# An antibody Fv against a glyoxalase family protein

The target is a glyoxalase/bleomycin resistance/extradiol dioxygenase family protein, or possibly one domain of it: MNIAHVALWTRSLDAQVQFWETVFGGRSNDRYVSKNRPGFKSHFITLDDGPTIELMTLPGLPSAPSHPEFVGWAHIAINVGSKAQVDSMAAQAQASGSLLSAPRMTGDGFYEAVIADPDGNRIELVGA

The starting Fv is: VH: QVQLVESGGGVVQPGGSLRLSCAASGFTFSDYIMHWVRQVPGKGLEWVAIINKDGSNKYYADSVQGRFTISRDNSKKTLFLRMNSLRAEDTAVYYCAKSTYDGVGFGYWGQGTLVTVSS VL: DIQMTQSPSTLSASVGDRVTITCRASQGIFDDLAWYQQKPGKAPKLLIYKADTLQSGVPSRFSGSGSGTEFTLTITSLQPEDFATYYCQQDSYNFTFGQGTKVEIK

Co-folded model of the target and the binder:
Amino acid sequence: MNIAHVALWTRSLDAQVQFWETVFGGRSNDRYVSKNRPGFKSHFITLDDGPTIELMTLPGLPSAPSHPEFVGWAHIAINVGSKAQVDSMAAQAQASGSLLSAPRMTGDGFYEAVIADPDGNRIELVGA
Amino acid sequence: QVQLVESGGGVVQPGGSLRLSCAASGFTFSDYIMHWVRQVPGKGLEWVAIINKDGSNKYYADSVQGRFTISRDNSKKTLFLRMNSLRAEDTAVYYCAKSTYDGVGFGYWGQGTLVTVSS
Amino acid sequence: DIQMTQSPSTLSASVGDRVTITCRASQGIFDDLAWYQQKPGKAPKLLIYKADTLQSGVPSRFSGSGSGTEFTLTITSLQPEDFATYYCQQDSYNFTFGQGTKVEIK
Repeated sequence: MNIAHVALWTRSLDAQVQFWETVFGGRSNDRYVSKNRPGFKSHFITLDDGPTIELMTLPGLPSAPSHPEFVGWAHIAINVGSKAQVDSMAAQAQASGSLLSAPRMTGDGFYEAVIADPDGNRIELVGA
Repeated sequence: QVQLVESGGGVVQPGGSLRLSCAASGFTFSDYIMHWVRQVPGKGLEWVAIINKDGSNKYYADSVQGRFTISRDNSKKTLFLRMNSLRAEDTAVYYCAKSTYDGVGFGYWGQGTLVTVSS
Repeated sequence: DIQMTQSPSTLSASVGDRVTITCRASQGIFDDLAWYQQKPGKAPKLLIYKADTLQSGVPSRFSGSGSGTEFTLTITSLQPEDFATYYCQQDSYNFTFGQGTKVEIK
């Protein structure tokens, strides 16, 4: 078994597509527009490896909870290949104001940083 | 020829209710997403509500959420807007609109029906 | 919500003029933009969808361009029947309209 894709809701589909393309070098398919769910639109982002990222929007989406921690999915973690790549991506995120946690060695032996996507979702960047 | 004819507009007091109808002809009504869009006289356009082909999914503008209900009767080729708890800012010409074949944009519009909310 | 700002609000022009109307979105909307024409006492009429695709039956003197946040409607040779109000509308998230641009006879 493997994860086929992960999905997120957004009010800013264009910003999300640009984020995944620019930050992770992902490639988006053409926008899907649903005739059965009025106003539903989606893109799938393909990375070099791993599951695809499904970006979705729907009219009238409620705002995310204001608490940073709540019952549910907390983050995704993406292996970016090296400690140097973690540092480089974290520096770019800091310059754009999207760095949530600076690169560090964790207690369980991973080198990682945390960045925010355009909706404030947490993404862990992990060095091998 | 596509025709959309709205009816049921009129003058109503604040807090009152109205039900708008839109009679459709010249196309297969059940194949299309339908909308309500309104226009305050002398001002711009505001989308109000959307309903899918079989009526199972409905979405509303924040300004009308909880007060308005969109519905459709495909056998009668009719779209409805039930408006409750009407406010002065709901005063507008109300249009029903048919999506384009691709489901994008408001391809055809009715002539509109005027709703006036005044004391 | 995505706010749509049109410029100018009113435009005076003569028959035969080239006119340009702009529409700015408060965030990126891809090419999810439509243009409508509305004459007094009439419902809006769809001119262009997907930023640059001409609706069937619309004269070729109308054209649209743009993507992301900046969009333009152009009429290359204004005709007497083109004096109207023009609206942009996005459908990237919800459905919002610009405030309109009135094209008047000079």

The site includes the target's Arg31 to Gly39 loop, neighbouring Lys41, a loop from Leu58 to Leu61, and the stretch from Arg11 to Val17, which enters a helix. VH gathers around target Pro38, while VL covers most of the rest.

Binder residues carry the label VH or VL, and numbering is sequential along each chain. All structures and outcomes here are computed, and none has been measured in an experiment. Each step modifies the reference, meaning the best design so far.

## CDR-L1 and the VH contacts at target Pro38

If we change VH Tyr59 to Phe and VL Phe30 to Leu, do we lose predicted affinity?

Result: Yes, predicted affinity falls, so the starting design remains the reference. VH Phe59 keeps target Pro59 but lets go of Pro38 and Leu58, and VL Leu30 no longer reaches target Val17. Thinner packing at either place could be responsible.

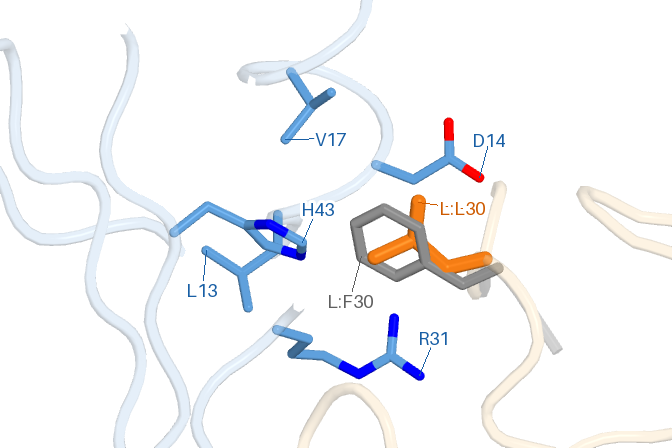
VL Phe30 to Leu, with the old side chain gray, the new one orange, and target residues including Leu13, Val17 and Arg31 blue. Here and below, any dashes link polar atoms that lie close in one sampled model; the text counts only contacts that most of the models share.

Does predicted binding rise after we change VL Gly28 to Leu and VL Asp32 to Tyr?

Result: No, it is predicted to fall steeply, and we keep neither. VL Gly28 only grazes target Asp14, while VL Asp32 forms salt bridges with target Arg31 and Lys41. The variant cannot be placed reliably, so crowding by the larger side chains is only a guess.

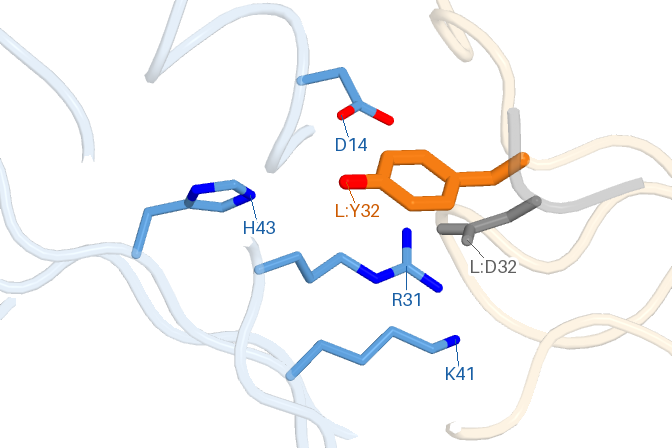
VL Asp32 to Tyr, near target Arg31, Lys41 and His43.

Does VH Ile33 to Val, together with VL Phe30 to Tyr, give a gain in computed affinity?

Result: No, computed affinity is about unchanged, and the reference stands. VH Val33 holds target Pro38 but loses Lys35. VL Tyr30 gives up target Leu13, Val17 and the backbone hydrogen bond to Asp14, while gaining a hydrogen bond to His43. The gains and losses may cancel.

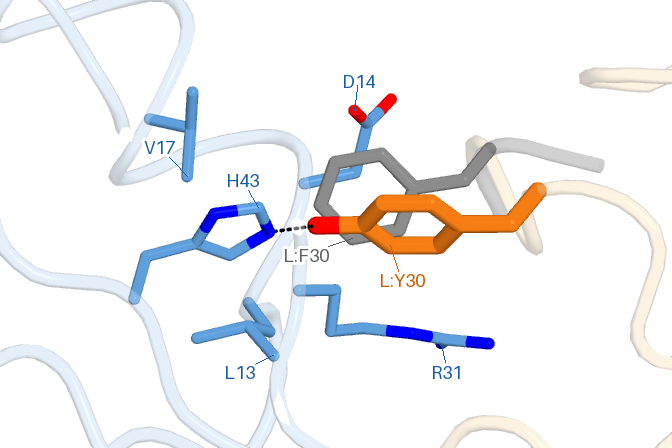
VL Phe30 to Tyr, among target Leu13, Asp14, Val17 and His43.

If we change VH Tyr59 to Ile and VL Asp32 to Leu, should we expect to lose affinity?

Result: No, we gain predicted affinity, and this becomes the reference. VH Ile59 retains target Leu58 and Pro59 but not Pro38. VL Leu32 trades salt bridges for packing against target Arg31 and Lys41, whose long side chains offer nonpolar surface. VL Lys50 also ceases to sit near the like charge of target Arg31, which may help. We cannot credit either replacement alone.

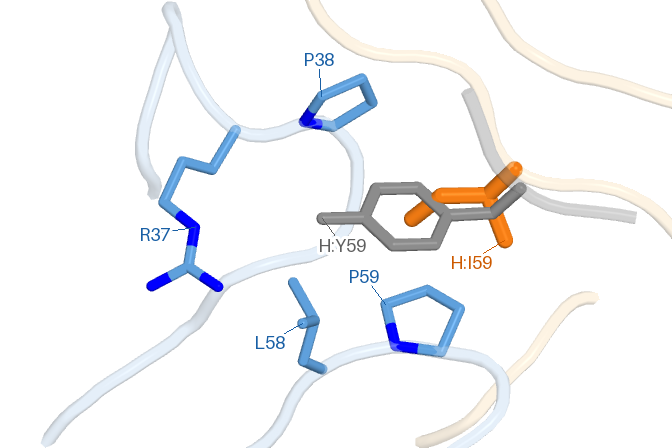
VH Tyr59 to Ile, beside target Pro38, Leu58 and Pro59.

## CDR-L3 and the surrounding loops

Does modelled binding rise after VL Phe95 to Trp?

Result: Yes, modelled binding rises, and VL Trp95 joins the reference. Phenylalanine only brushes target Gly39 and Pro59, whereas tryptophan rests against both. The broader ring probably fills space beside the glycine, outweighing the packing that VL Tyr93 loses with target Leu58, Pro59 and Leu61.

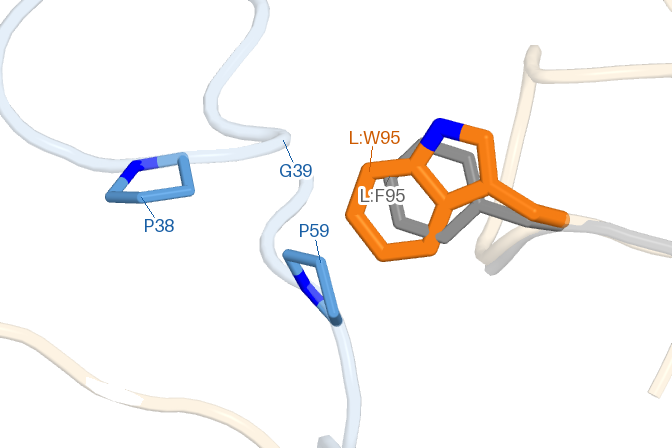
VL Phe95 to Trp, with target Pro38, Gly39 and Pro59.

Do VH Ile50 to Met and VL Ile29 to Tyr bring a gain in predicted affinity?

Result: No, they greatly reduce predicted affinity and are dropped. In the reference, VH Ile50 lies against target Pro38, and the backbone of VL Ile29 hydrogen-bonds to target Asp14. The variant has no dependable bound arrangement to compare with these contacts.

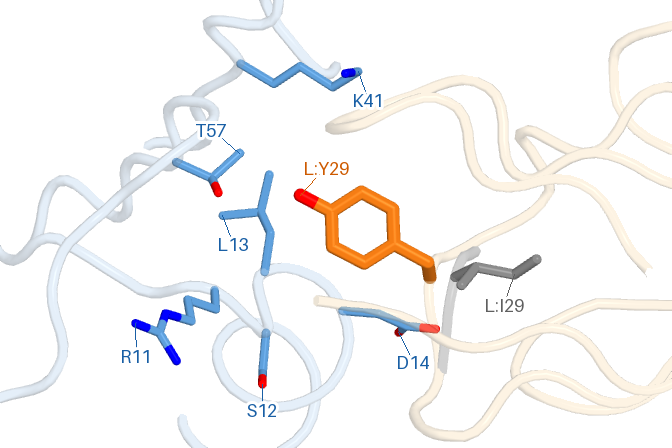
VL Ile29 to Tyr, overlaid on the reference pose near target Ser12, Leu13 and Asp14.

If we change VL Leu32 to Asp and VL Asn94 to Met, do we lose computed affinity?

Result: No, computed affinity is roughly kept, and the reference stays. VL Asp32 recovers its salt bridges to target Arg31 and Lys41, but VL Lys50 again lies near that arginine. VL Met94 still touches target Pro59 but lacks asparagine's hydrogen bond to the Gly60 backbone.

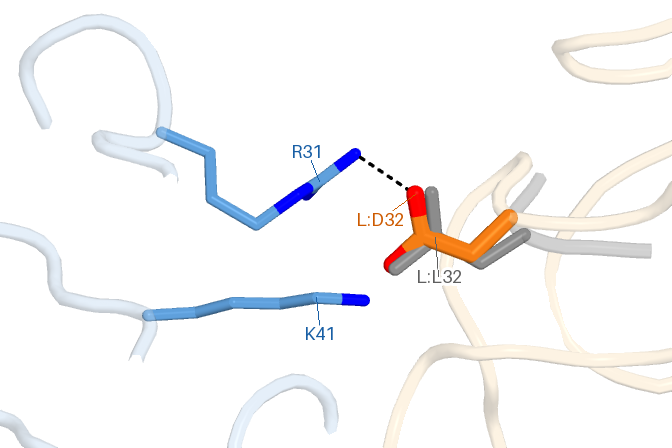
VL Leu32 to Asp, facing target Arg31 and Lys41.

Is binding predicted to rise after VL Ser92 to Tyr and VL Tyr93 to His?

Result: No, predicted binding drops sharply, and we discard both. VL Ser92 sits just within reach of target Lys41 and Thr57, while VL Tyr93 hydrogen-bonds to target Arg11 and the backbone of Gly60 and Leu61. Added bulk or lost reach might disrupt this, but the variant's placement is too uncertain to tell.

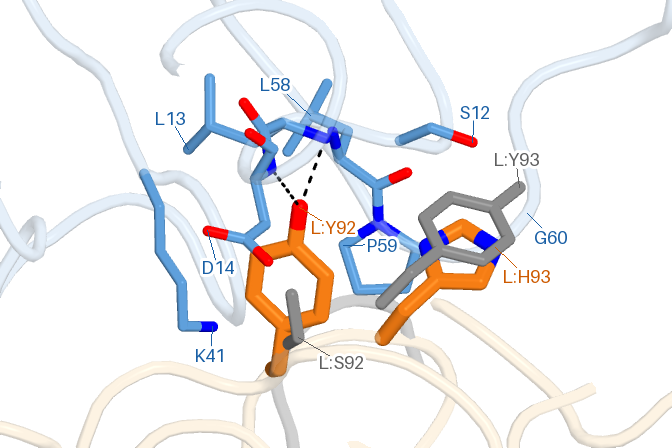
VL Ser92 to Tyr and VL Tyr93 to His, near target Lys41, Pro59 and Gly60.

Is VH Asn57 to Gln, paired with VL Leu32 to Asp, a gain for modelled affinity?

Result: No, the pair reduces modelled affinity and is set aside. VH Gln57 turns glancing contact into packing against target Arg37 and Pro38, and VL Asp32 remakes its salt bridges. These contacts do not explain the decline.

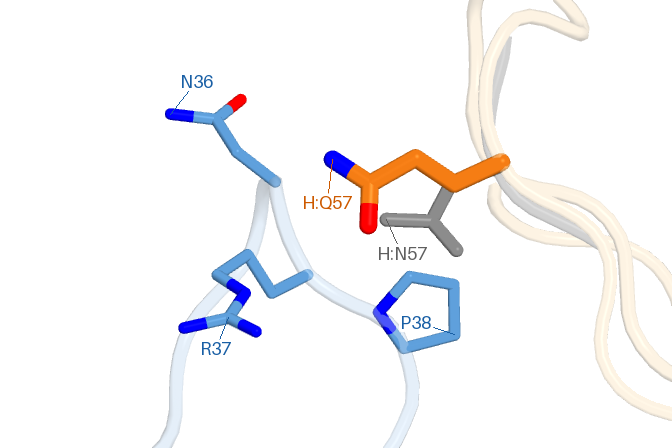
VH Asn57 to Gln, alongside target Asn36, Arg37 and Pro38.

## The VL contacts from target Arg11 to Arg31

If we change VL Phe30 to Gly and VL Tyr93 to Trp, do we lose predicted affinity?

Result: Yes, the predicted loss is large, and the reference holds. Glycine removes the ring that covers target Leu13, Asp14, Val17 and Arg31. VL Trp93 stays against target Arg11 but hydrogen-bonds to the backbone of Leu58 instead of Gly60 and Leu61. Uncovering the helix is a plausible cost, though both replacements may contribute.

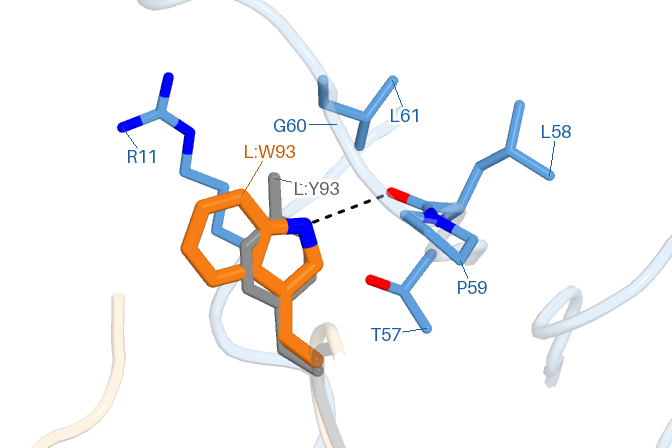
VL Tyr93 to Trp, with target Arg11, Leu58, Gly60 and Leu61.

Does computed binding rise after VH Tyr101 to Phe and VL Leu32 to Tyr?

Result: No, computed binding is much weaker, so neither is kept. VH Phe101 loses tyrosine's faint contact with target Lys35. VL Tyr32 meets target Arg31 but not Lys41, while VL Phe30 loses target Arg31 and VL Gln27 loses target Ser12. A bulky ring at VL position 32 may unsettle CDR-L1.

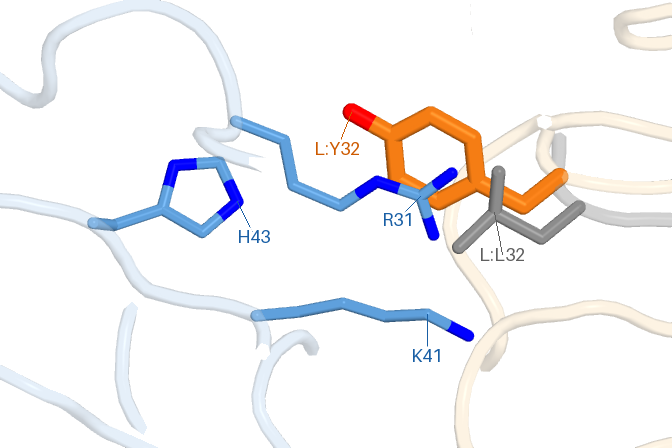
VL Leu32 to Tyr, beside target Arg31, Lys41 and His43.

Is VL Ile29 to Tyr, on its own, predicted to be a gain-of-affinity replacement?

Result: No, it severely reduces predicted affinity, and isoleucine stays. Again no credible complex emerges, so this replacement is damaging even without VH Met50. Since VL Ile29 contacts target Asp14 through its backbone, its side chain may support the loop's shape in a way tyrosine cannot.

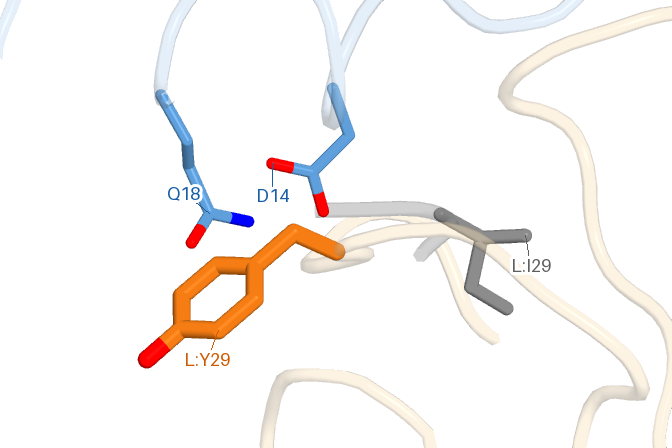
VL Ile29 to Tyr, superimposed on the reference pose with target Asp14 and Gln18.

## VH and CDR-L3 along the target's proline-bearing loops

If we change VH Lys53 to Leu and VH Ile59 to Tyr, do we lose modelled affinity?

Result: No, modelled affinity grows, and both enter the reference. VH Lys53 hardly meets target Lys35, whereas leucine packs against it without bringing a like charge. VH Tyr59 spans target Pro38, Leu58 and Pro59, where isoleucine by now holds only Pro59. Either change, or both, could supply the gain.

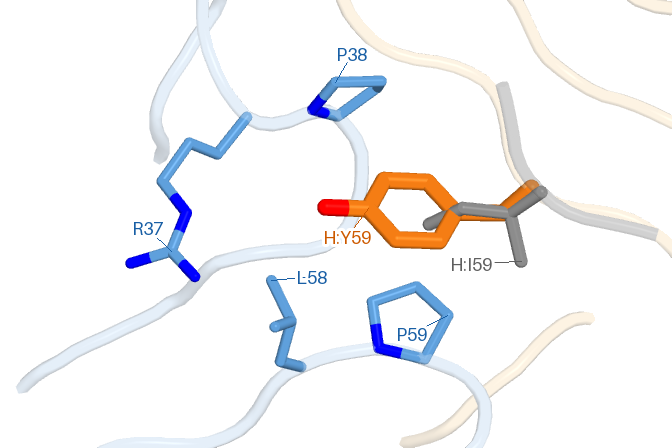
VH Ile59 to Tyr, with target Pro38, Leu58 and Pro59.

Should we expect binding to rise after VH Ile33 to Phe and VL Asn94 to Pro?

Result: No, expected binding falls a long way, and we keep the reference. VH Ile33 fits against target Lys35 and Pro38, and VL Asn94 hydrogen-bonds to the backbone of target Gly60. Phenylalanine might crowd its site and proline might distort CDR-L3, but we have no trustworthy structure to check.

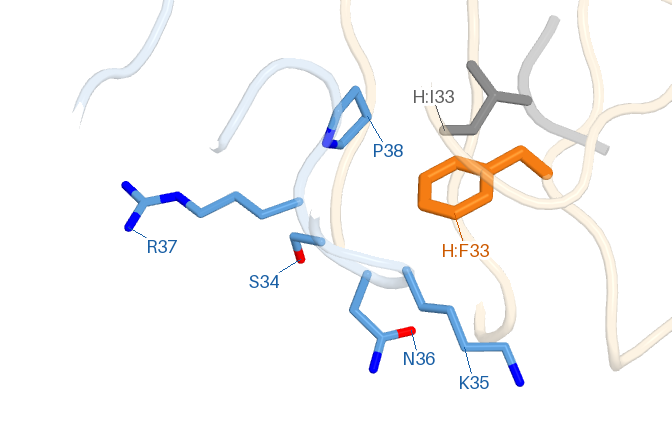
VH Ile33 to Phe, along the target loop from Ser34 to Pro38.

Do VH Asn57 to Asp and VL Tyr93 to His give a predicted gain in affinity?

Result: No, they lower predicted affinity and are not carried forward. VH Asp57 touches target Pro38 but loses the hydrogen bond to the Asn36 backbone. VL His93 keeps target Arg11 but bonds to Thr57 in place of the Gly60 and Leu61 backbone. The new contacts seem a poor exchange.

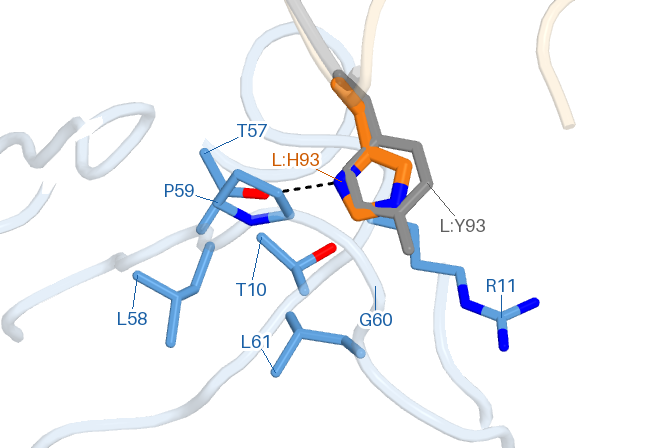
VL Tyr93 to His, near target Arg11, Thr57, Gly60 and Leu61.

## The interface as a whole

The best design carries VH Lys53 to Leu, VL Asp32 to Leu and VL Phe95 to Trp, and is predicted to bind far better than the start: VH: QVQLVESGGGVVQPGGSLRLSCAASGFTFSDYIMHWVRQVPGKGLEWVAIINLDGSNKYYADSVQGRFTISRDNSKKTLFLRMNSLRAEDTAVYYCAKSTYDGVGFGYWGQGTLVTVSS VL: DIQMTQSPSTLSASVGDRVTITCRASQGIFDLLAWYQQKPGKAPKLLIYKADTLQSGVPSRFSGSGSGTEFTLTITSLQPEDFATYYCQQDSYNWTFGQGTKVEIK

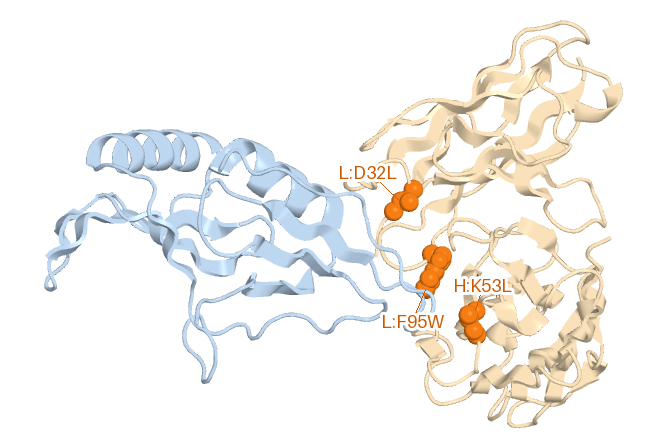
The final complex, with the target pale blue, the binder pale orange, and side chains that differ from the start as orange spheres.

What does this target want? Around its Lys35, Pro38, Gly39 and Pro59, the predictions favor nonpolar packing from VH Ile33, Ile50, Leu53 and Tyr59, and from VL Trp95, the only gain traced to a single replacement. Isoleucine at VH position 59 also appears in improved designs.

On the target helix they favor an aromatic ring at VL position 30. Against target Arg31 and Lys41, they favor VL Leu32, with aspartate comparable in one pairing, while VL Asp31 and Asp91 supply salt bridges. The target's exposed loop backbone suits hydrogen-bonding side chains: VH Asn52 and Asn57, and VL Tyr93 and Asn94.

The predictions argue most directly against tyrosine at VL position 29. On the evidence of paired replacements, they also disfavor VL Tyr32, leucine or glycine at VL position 30, histidine or tryptophan at VL position 93, and VH Phe33 combined with VL Pro94.